# A minibinder against the acetolactate synthase small subunit

Target, the acetolactate synthase small subunit from Pseudomonadota (possibly a single domain of it): MSDIIKKHVIAVLIDNEFGALARVVELFSARGYNIETLCVAPIASDKKISRITITTYGTDKTIELICKLLQRIVPVHTSAELTSSYGYIERELALVQIVGDNKLVDNAKKALGNIRCELVDQEEDSWVFEIIGNSNEIENAIKTLENYGLATVSRTGIAAGFRGKKRLY

Starting minibinder, 68 residues: SHEIKIKISVLSPKRKDAQGRRVTIVAVTIIITMPSGRIYDINLWFEIDDEDPDKPPELINLSLRISN

Folding the sequences together gives this model.
């Protein structure tokens, strides 16, 4: 185990019920563990189970302890650190609104380079793009667009998963 | 003591859900800036069934980003 502080991504399956998310957040708060980002969404159409994705900074030992403590929470079904694998998959979707004319938008698209970017709505001088990438790519895209009439940003948060055959559930 | 900004974005009405129904995604962004300079960036995504106006909006994603 490393005692180096670095980014960790943890996935947690919980009951989609009152207080379950709050108990997960309380574990971090009560023990002074830092949450950088948190995303929660249902994983099935019946809405009974939700997946939480948490990014945090800490040592390998700290994250191992967090995962063990999470599994002791009654509505928690499972938890796992994704960053301990030989690579993990990370994707985030953002919707960004640019206000400007065709020239500004053309320049914005050129500045974004190769990121996955799709126009999903346009009316008058308002242009809404869908952008897909990892968290760093989304962050860099948003920073770039600040020079090109960026008006609003809405981010889904990180979806993350194991590479290969490993499964959370 | 703190500042709250709320922005609402209406997204494409041409999307289809897993059952092929037309849906609209509404994104609600709430930014809370504390006096310390800490920023909470909360994003809520609601799915609206365009084919059933009596069905209430459904929360399909919640995210939180914390920065200083």
């Amino acid at each position: 185990m490393s005692d180096i502080i670095k980014k960790h991504v943890i996935a947690v399956l919980i009951d989609n019920e009152f207080g379950a998310l709050a108990r997960v957040v309380e574990l971090f708060s009560a023990r002074g563990y830092n949450i950088e980002t948190l995303c929660v969404a249902p994983i099935a159409s019946d809405k009974k189970i939700s997946r939480i994705t948490i990014t945090t900074y800490g040592t390998d030992k700290t994250i191992e302890l967090i995962c063990k403590l999470l599994q002791r929470i009654v509505p928690v079904h499972t938890s796992a650190e994704l960053t301990s694998s030989y690579g993990y998959i990370e994707r985030e979707l953002a919707l960004v609104q640019i206000v400007g004319d065709n020239k500004l938008v053309d320049n914005a698209k050129k500045a974004l380079g190769n990121i996955r970017c799709e126009l999903v709505d346009q009316e008058e001088d308002s242009w809404v793009f869908e952008i897909i990438g990892n968290s760093n790519e989304i962050e860099n895209a948003i920073k770039t667009l600040e020079n090109y009439g960026l008006a609003t940003v809405s981010r889904t948060g990180i979806a993350a998963g194991f590479r290969g055959k490993k499964r959370l559930y | 003591s703190h500042e709250i900004k709320i922005k609402i974005s209406v997204l494409s009405p041409k999307r289809k859900d897993a059952q092929g129904r037309r849906v609209t995604i509404v994104a609600v962004t709430i930014i809370i800036t504390m006096p310390s300079g800490r920023i909470y960036d909360i994003n809520l995504w609601f799915e609206i069934d365009d084919e059933d106006p009596d069905k209430p909006p459904e929360l399909i994603n919640l995210s939180l980003r914390i920065s200083n």

The site lay mostly on the target's β-strands. In the starting design, binder strand 4 paired backbone to backbone with target Glu36, Leu38 and Val40, while strands 1 and 3 lay against a face that included target Leu95 and the stretch from Ala151 to Thr156. Target Lys47 sat in a loop next to strand 4.

All structures and binding outcomes here came from computation, and none was measured. Each trial made one or two replacements in the template, the best design up to that point.

## The Leu95 face and the paired strand

Trial 1 combined Ser12Arg in binder strand 1 with Trp45Phe in strand 3. Ser12 had no steady target contact, whereas Trp45 lay against target Leu93, Leu95 and Thr156 and hydrogen-bonded to Ser154. With both replacements made, binding was predicted to be better, and the variant became the template. Arg12 only grazed target Asp121. Phe45 rested on target Leu95, Ser154, Arg155 and Thr156, and binder Thr29 now hydrogen-bonded to Ser154. The smaller ring may have let the sheet settle differently, but the gain could not be assigned to either replacement.

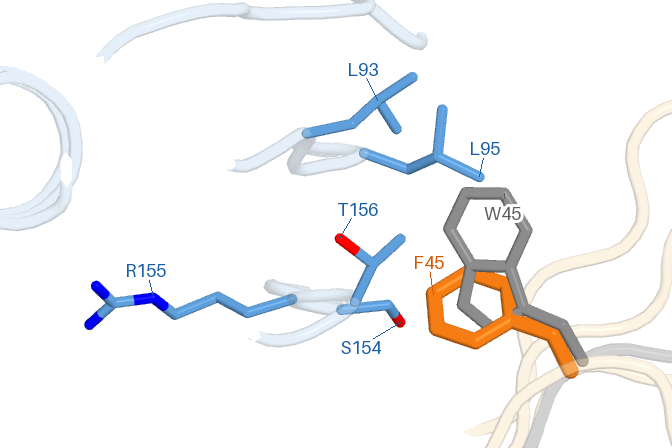
Trp45Phe beside target Leu93, Leu95, Ser154, Arg155 and Thr156, with the old side chain in gray, the new one in orange and target residues in blue. The close-ups each come from a single predicted structure, whose polar contacts are dashed; only those that persist from model to model count as bonds in the text.

Trial 2 combined Glu58Lys and Arg65Lys in strand 4. Glu58 had formed a salt bridge with target Lys47. Arg65 had formed one with target Glu92 and leaned on Thr37 and the like-charged Arg155. All told, the variant was predicted to bind far more weakly and was dropped. It could not be placed reliably on the target. Lys58 would bring two positive charges together, and Lys65 offers fewer hydrogen-bond donors than arginine, so either could have contributed.

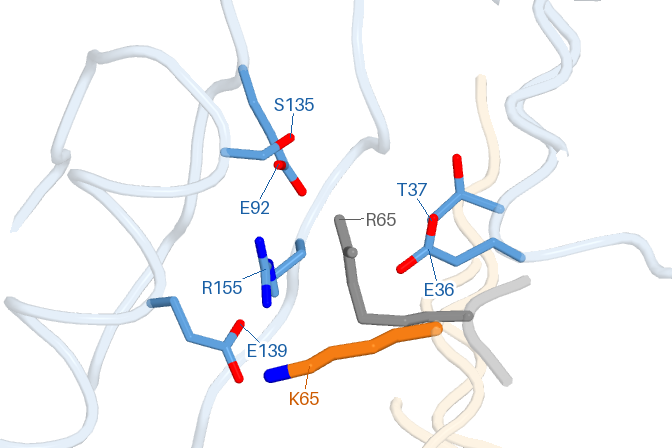
Arg65Lys near target Thr37, Glu92 and Arg155, with the variant laid onto the earlier design's pose.

Trial 3 made Ser63Phe, also in strand 4. The serine had hydrogen-bonded to the backbone of target Arg155 and touched Thr156. Following this replacement, modelled binding was much weaker, and the template was retained. No dependable binding pose emerged. Phenylalanine lacks the hydroxyl and was probably too bulky to sit so near the target's backbone.

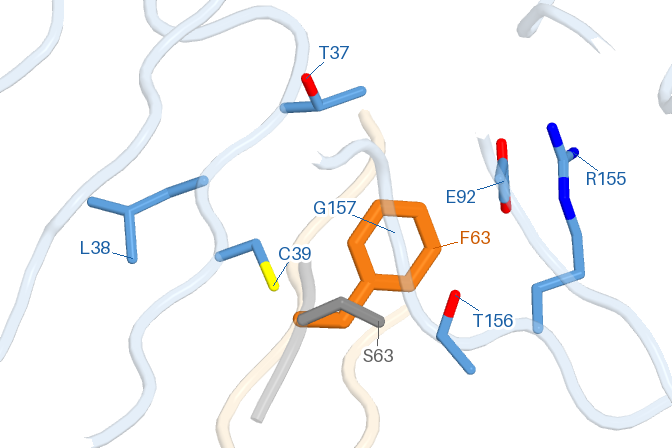
Ser63Phe among target Leu38, Cys39, Arg155 and Thr156.

## Binder strand 2

Trial 4 made Ala27Glu, at a residue that had just brushed target Ser154. By the prediction, the variant probably bound far less strongly, and it was set aside. Its position on the target was uncertain. Alanine's faint contact may have concealed a tight space, with no room for a longer, charged side chain.

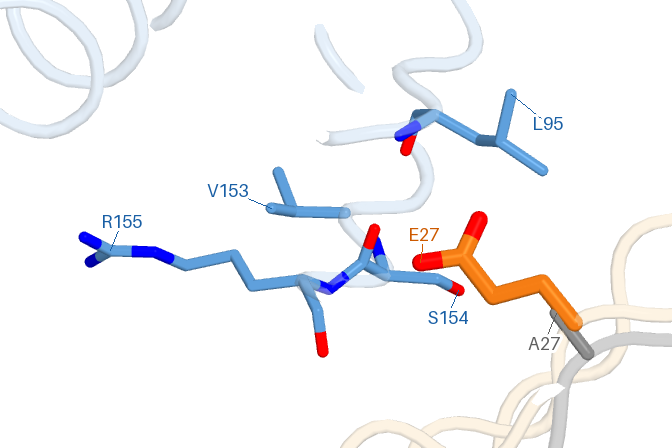
Ala27Glu near target Leu95, Val153, Ser154 and Arg155, with the variant laid onto the earlier design's pose.

Trial 5 made Thr33Glu, where the threonine had no lasting contact with the target. With this replacement made, binding was expected to be far better, and the variant became the template. Glu33 did not engage the target either. Elsewhere, binder Ser9 and Leu11 came to rest on target Thr152 and Leu11 also reached Gln97, while binder Lys7 lost its hydrogen bond to the Ala151 backbone. The effect was presumably indirect, and the contacts did not explain its size.

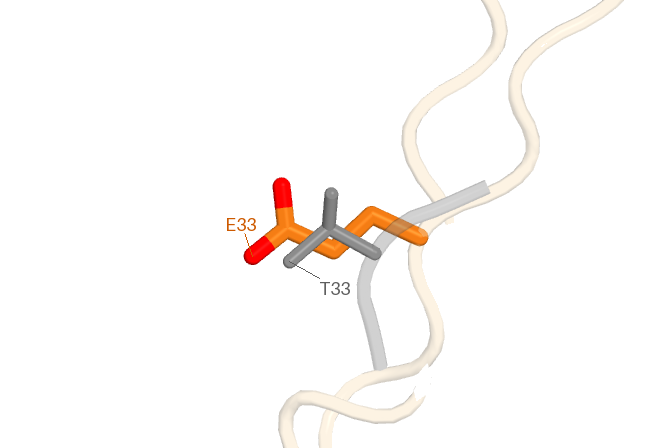
Thr33Glu, with no target residue close enough to be drawn.

## The aromatic position and the Arg155 backbone

Trial 6 restored two starting residues through Arg12Ser and Phe45Trp. Arg12 had skimmed target Asp121, and Phe45 had covered Leu95 and Ser154 to Thr156. All told, the variant was predicted to bind about as well as the template, which stayed in place. Ser12 made no steady contact, and Trp45 regained target Leu93 and its hydrogen bond to Ser154. With Glu33 present, either aromatic ring seemed to serve, and the advantage seen in trial 1 was no longer evident.

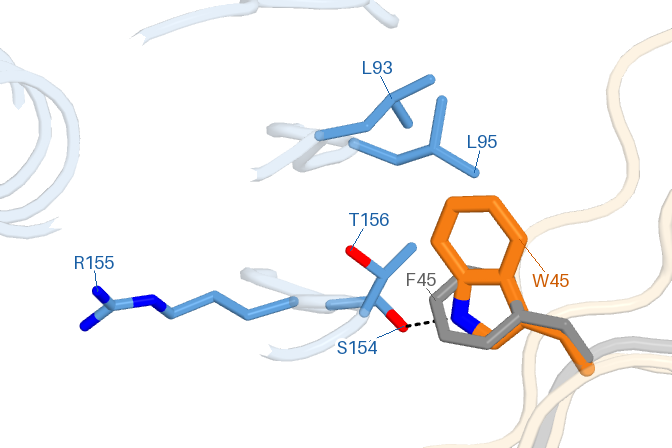
Phe45Trp beside target Leu93, Leu95, Ser154, Arg155 and Thr156.

Trial 7 made Phe45Thr, exchanging the ring on that same target patch for a small polar group. Following the replacement, predicted binding was far weaker, so Phe45 was kept. Thr45 held no steady target contact, and binder Thr29 lost its hydrogen bond to target Ser154. Threonine was probably too short to fill a space that both aromatic residues had spanned.

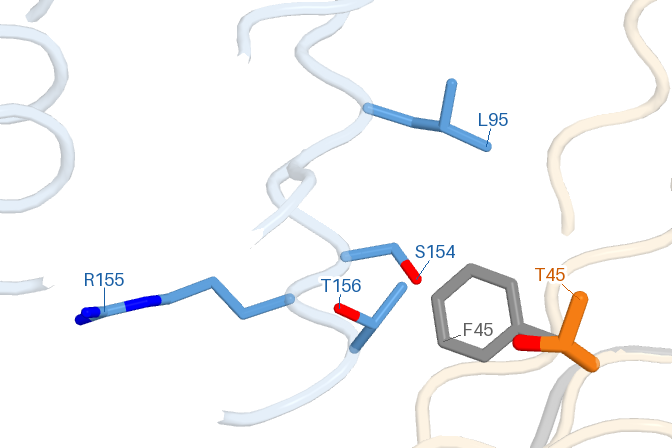
Phe45Thr beside target Leu95, Ser154, Arg155 and Thr156.

Trial 8 made Ser63Asp, at the serine that hydrogen-bonded to the target's Arg155 backbone. The variant probably bound much less strongly, according to the model, and was discarded. No trustworthy pose was found. Aspartate might look like a partner for arginine, but the serine's bond had been to the main chain. Together with Ser63Phe, this suggested a confined spot suited to a small, neutral hydroxyl.

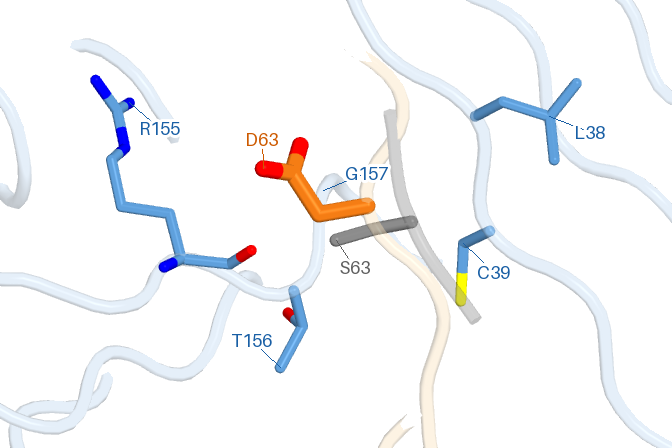
Ser63Asp among target Leu38, Cys39, Arg155 and Thr156.

## The Val128 patch and the Lys47 loop

Trial 9 made Leu11His in strand 1. The leucine had nestled among target Leu95, Gln97, Val128 and Thr152. With histidine in its place, binding was predicted to be poorer, and the template was unchanged. His11 touched only Thr152, to which it hydrogen-bonded. The new bond apparently did not repay the loss of nonpolar packing against Leu95 and Val128.

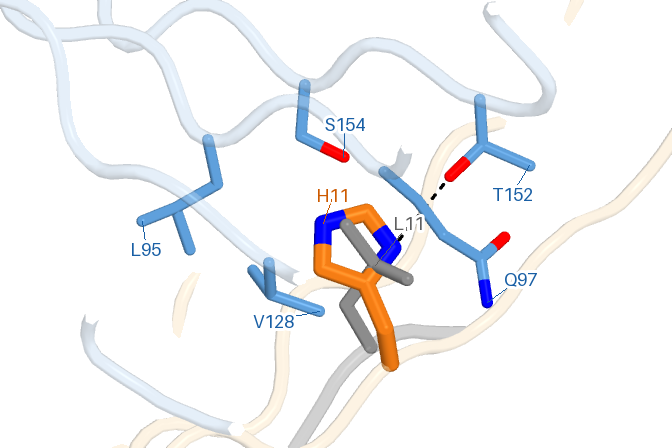
Leu11His beside target Leu95, Gln97, Val128 and Thr152.

Trial 10 made Glu58Asn, at the binder's salt bridge to target Lys47. All told, the variant was computed to bind far more weakly and was not carried forward. Asn58 still hydrogen-bonded to Lys47, but this shorter, neutral side chain seemed a poor substitute for a carboxylate.

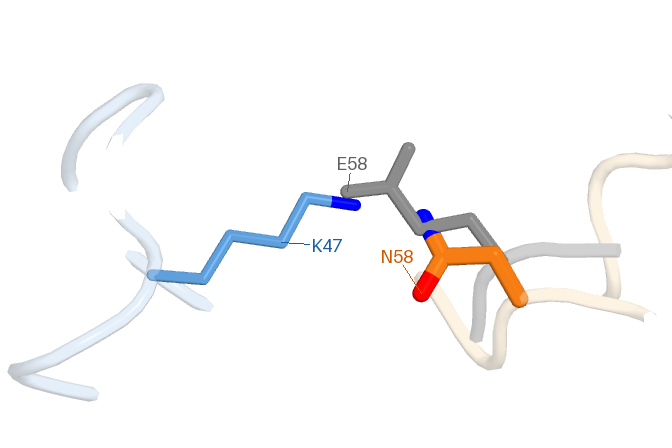
Glu58Asn beside target Lys47.

Trial 11 made Glu58Lys alone, again at the partner of target Lys47. Following this replacement, the binder was expected to bind far more weakly, and Glu58 remained. Lys58 lay against Lys47, putting like charges side by side. Both replacements at this position pointed to a need for negative charge. This one could have accounted for trial 2 by itself, leaving the effect of Arg65Lys unknown.

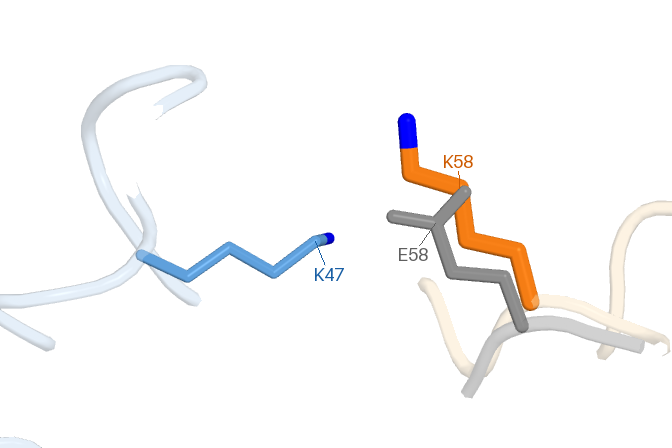
Glu58Lys beside target Lys47.

Trial 12 made Ser9Lys in strand 1, where the serine had rested on target Thr152. In the prediction, the variant probably bound far less strongly, and it was dropped. Lys9 reached target Val128 instead. Binder Leu11 shifted from target Gln97 and Thr152 toward Asp121, and binder Pro13 lost Leu95. The long, charged side chain appeared to have pushed strand 1 out of its seat.

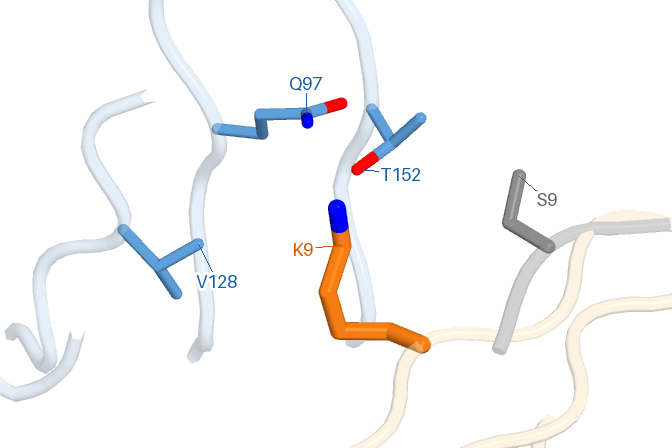
Ser9Lys near target Gln97, Val128 and Thr152, with the old binder laid onto the new pose.

## Around Ser154 and Val120

Trial 13 made Asn43Trp in strand 3. The asparagine had lain against target Ser154 and Arg155. With tryptophan there, binding was predicted to be far poorer, and the template was retained. The variant had no reliable pose, plausibly because the large ring could not fit between the two proteins.

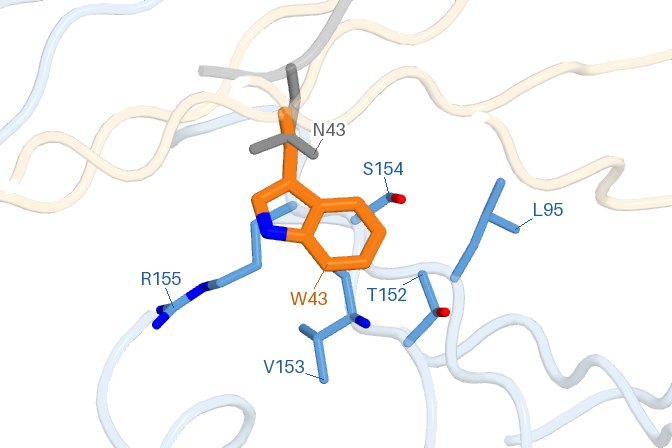
Asn43Trp near target Leu95, Ser154 and Arg155, with the variant laid onto the earlier design's pose.

Trial 14 made Pro13Val in strand 1, where the proline had touched target Leu95 and Val120. All told, the variant was predicted to bind more strongly, and it became the template. Val13 kept only the Val120 contact, while binder Asn61 regained a hydrogen bond to the backbone of target Thr156. Valine favors β-strands and has the backbone NH that proline lacks, so the benefit may have come from a more regular strand.

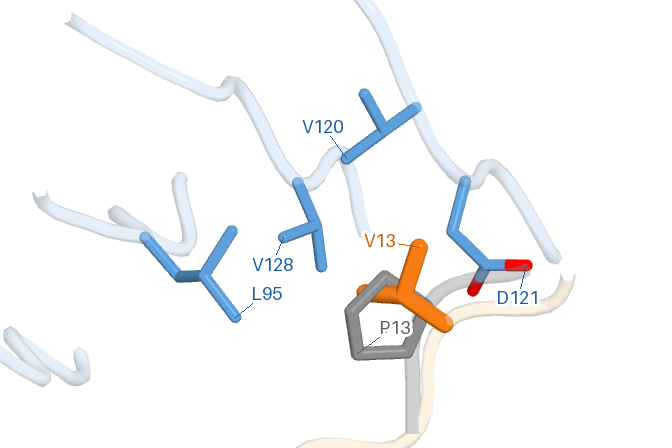
Pro13Val beside target Leu95, Val120, Asp121 and Val128.

Trial 15 made Asn43His, at the residue facing target Ser154 and Arg155. Following the replacement, modelled binding was weaker, so Asn43 was kept. His43 preserved both contacts and added a hydrogen bond to the Arg155 backbone, and binder Thr29 bonded to the backbone of target Val153. These gains did not explain the outcome. Crowding was one possibility, since histidine cost less than the larger tryptophan.

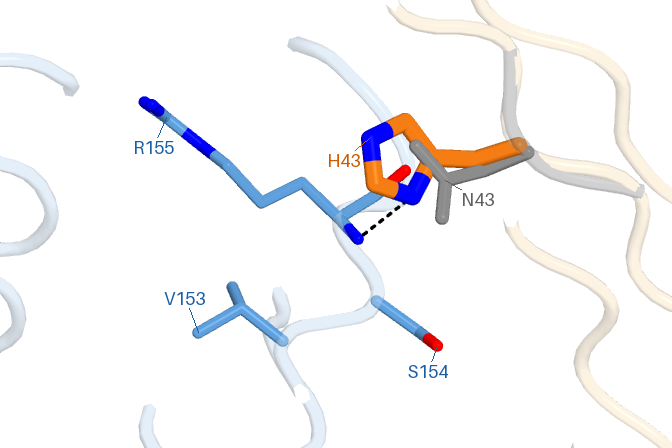
Asn43His beside target Val153, Ser154 and Arg155.

## The periphery and strand 4

Trial 16 made Glu3Pro in a loop near the binder's N-terminus, which had no steady hold on the target. By the model's estimate, the variant probably bound about as strongly, and the template stood. Pro3 also stayed clear of the target, so the lost charge and stiffer backbone likely mattered little.

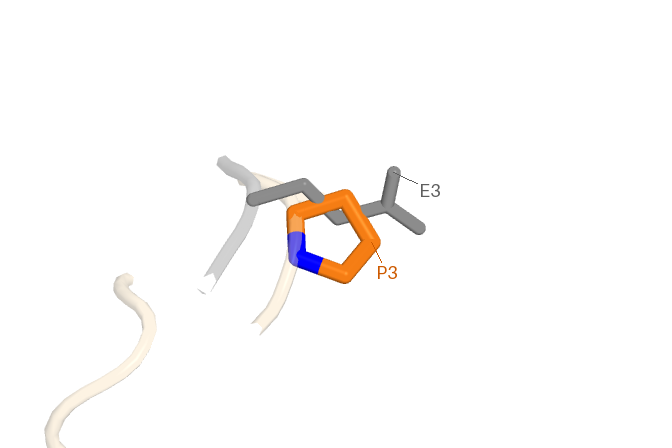
Glu3Pro, with no target residue close enough to be drawn.

Trial 17 made Val26Ile in strand 2, at another residue without a persistent target contact. With this replacement made, binding was expected to be comparable, and Val26 was retained. Ile26 gained no contact, and swapping one β-branched nonpolar residue for another probably left the strand undisturbed.

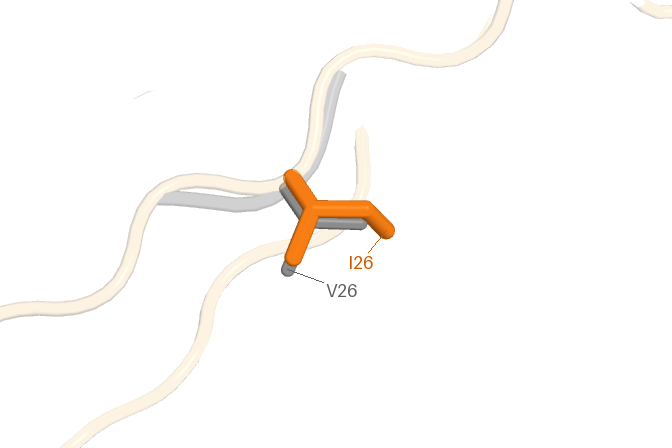
Val26Ile, with no target residue close enough to be drawn.

Trial 18 combined Asn61Ala and Ser67Arg in strand 4. Asn61 had touched target Thr156 and hydrogen-bonded to its backbone, while Ser67 had no steady contact. All told, the variant was predicted to bind far more weakly and was set aside. Ala61 only brushed target Val40 and Ala41, and Arg67 found no partner. Binder Asn43 also lost target Arg155, and Phe45 lost Leu95. Removing the link to Thr156 was a plausible cause, but neither replacement was tried alone.

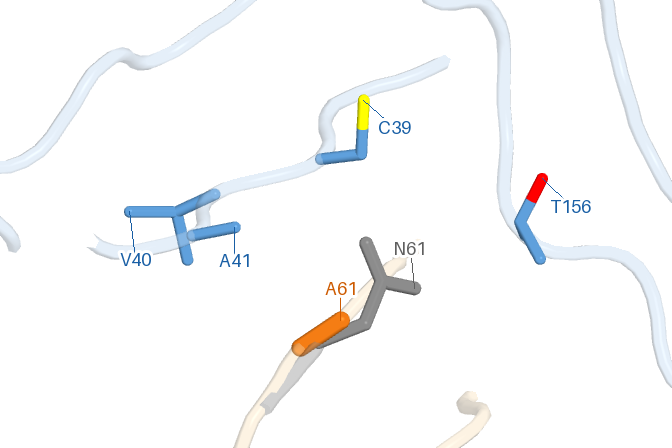
Asn61Ala near target Cys39, Val40, Ala41 and Thr156.

## The resulting design

The best design carried Ser12Arg, Pro13Val, Thr33Glu and Trp45Phe. It was predicted to bind far more strongly than the starting design, and its interface was modelled with confidence.

Final sequence: SHEIKIKISVLRVKRKDAQGRRVTIVAVTIIIEMPSGRIYDINLFFEIDDEDPDKPPELINLSLRISN

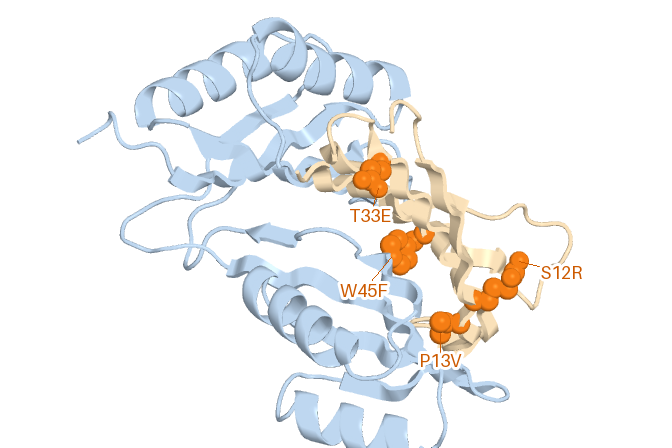
The whole final complex, with the target in pale blue, the binder in pale orange and the side chains that differ from the start as orange spheres.

## What the predictions favored

The modelled interface rested on backbone pairing of binder Leu62, Leu64 and Ile66 with target Val40, Leu38 and Glu36. Along that strand, the predictions favored a negative charge at binder position 58 for target Lys47 and a small hydroxyl at 63 for the Arg155 backbone. Binder Asn61 bonded to target Thr156, Arg65 formed salt bridges with Glu92 and Glu139, and Thr29 in strand 2 bonded to Ser154, though none of these three was tested singly.

On the target's Leu95 face, the predictions favored an aromatic ring at binder position 45, nonpolar leucine at 11, valine over proline at 13, and compact side chains at 9, 27 and 43. They also favored Glu33, for reasons that remained unclear.

The changes to avoid were bulk or charge close to target Thr152 through Thr156, loss of the aromatic ring, and a neutral or positive residue facing Lys47. New hydrogen bonds at binder positions 11 and 43 did not make up for what appeared to be a poorer fit.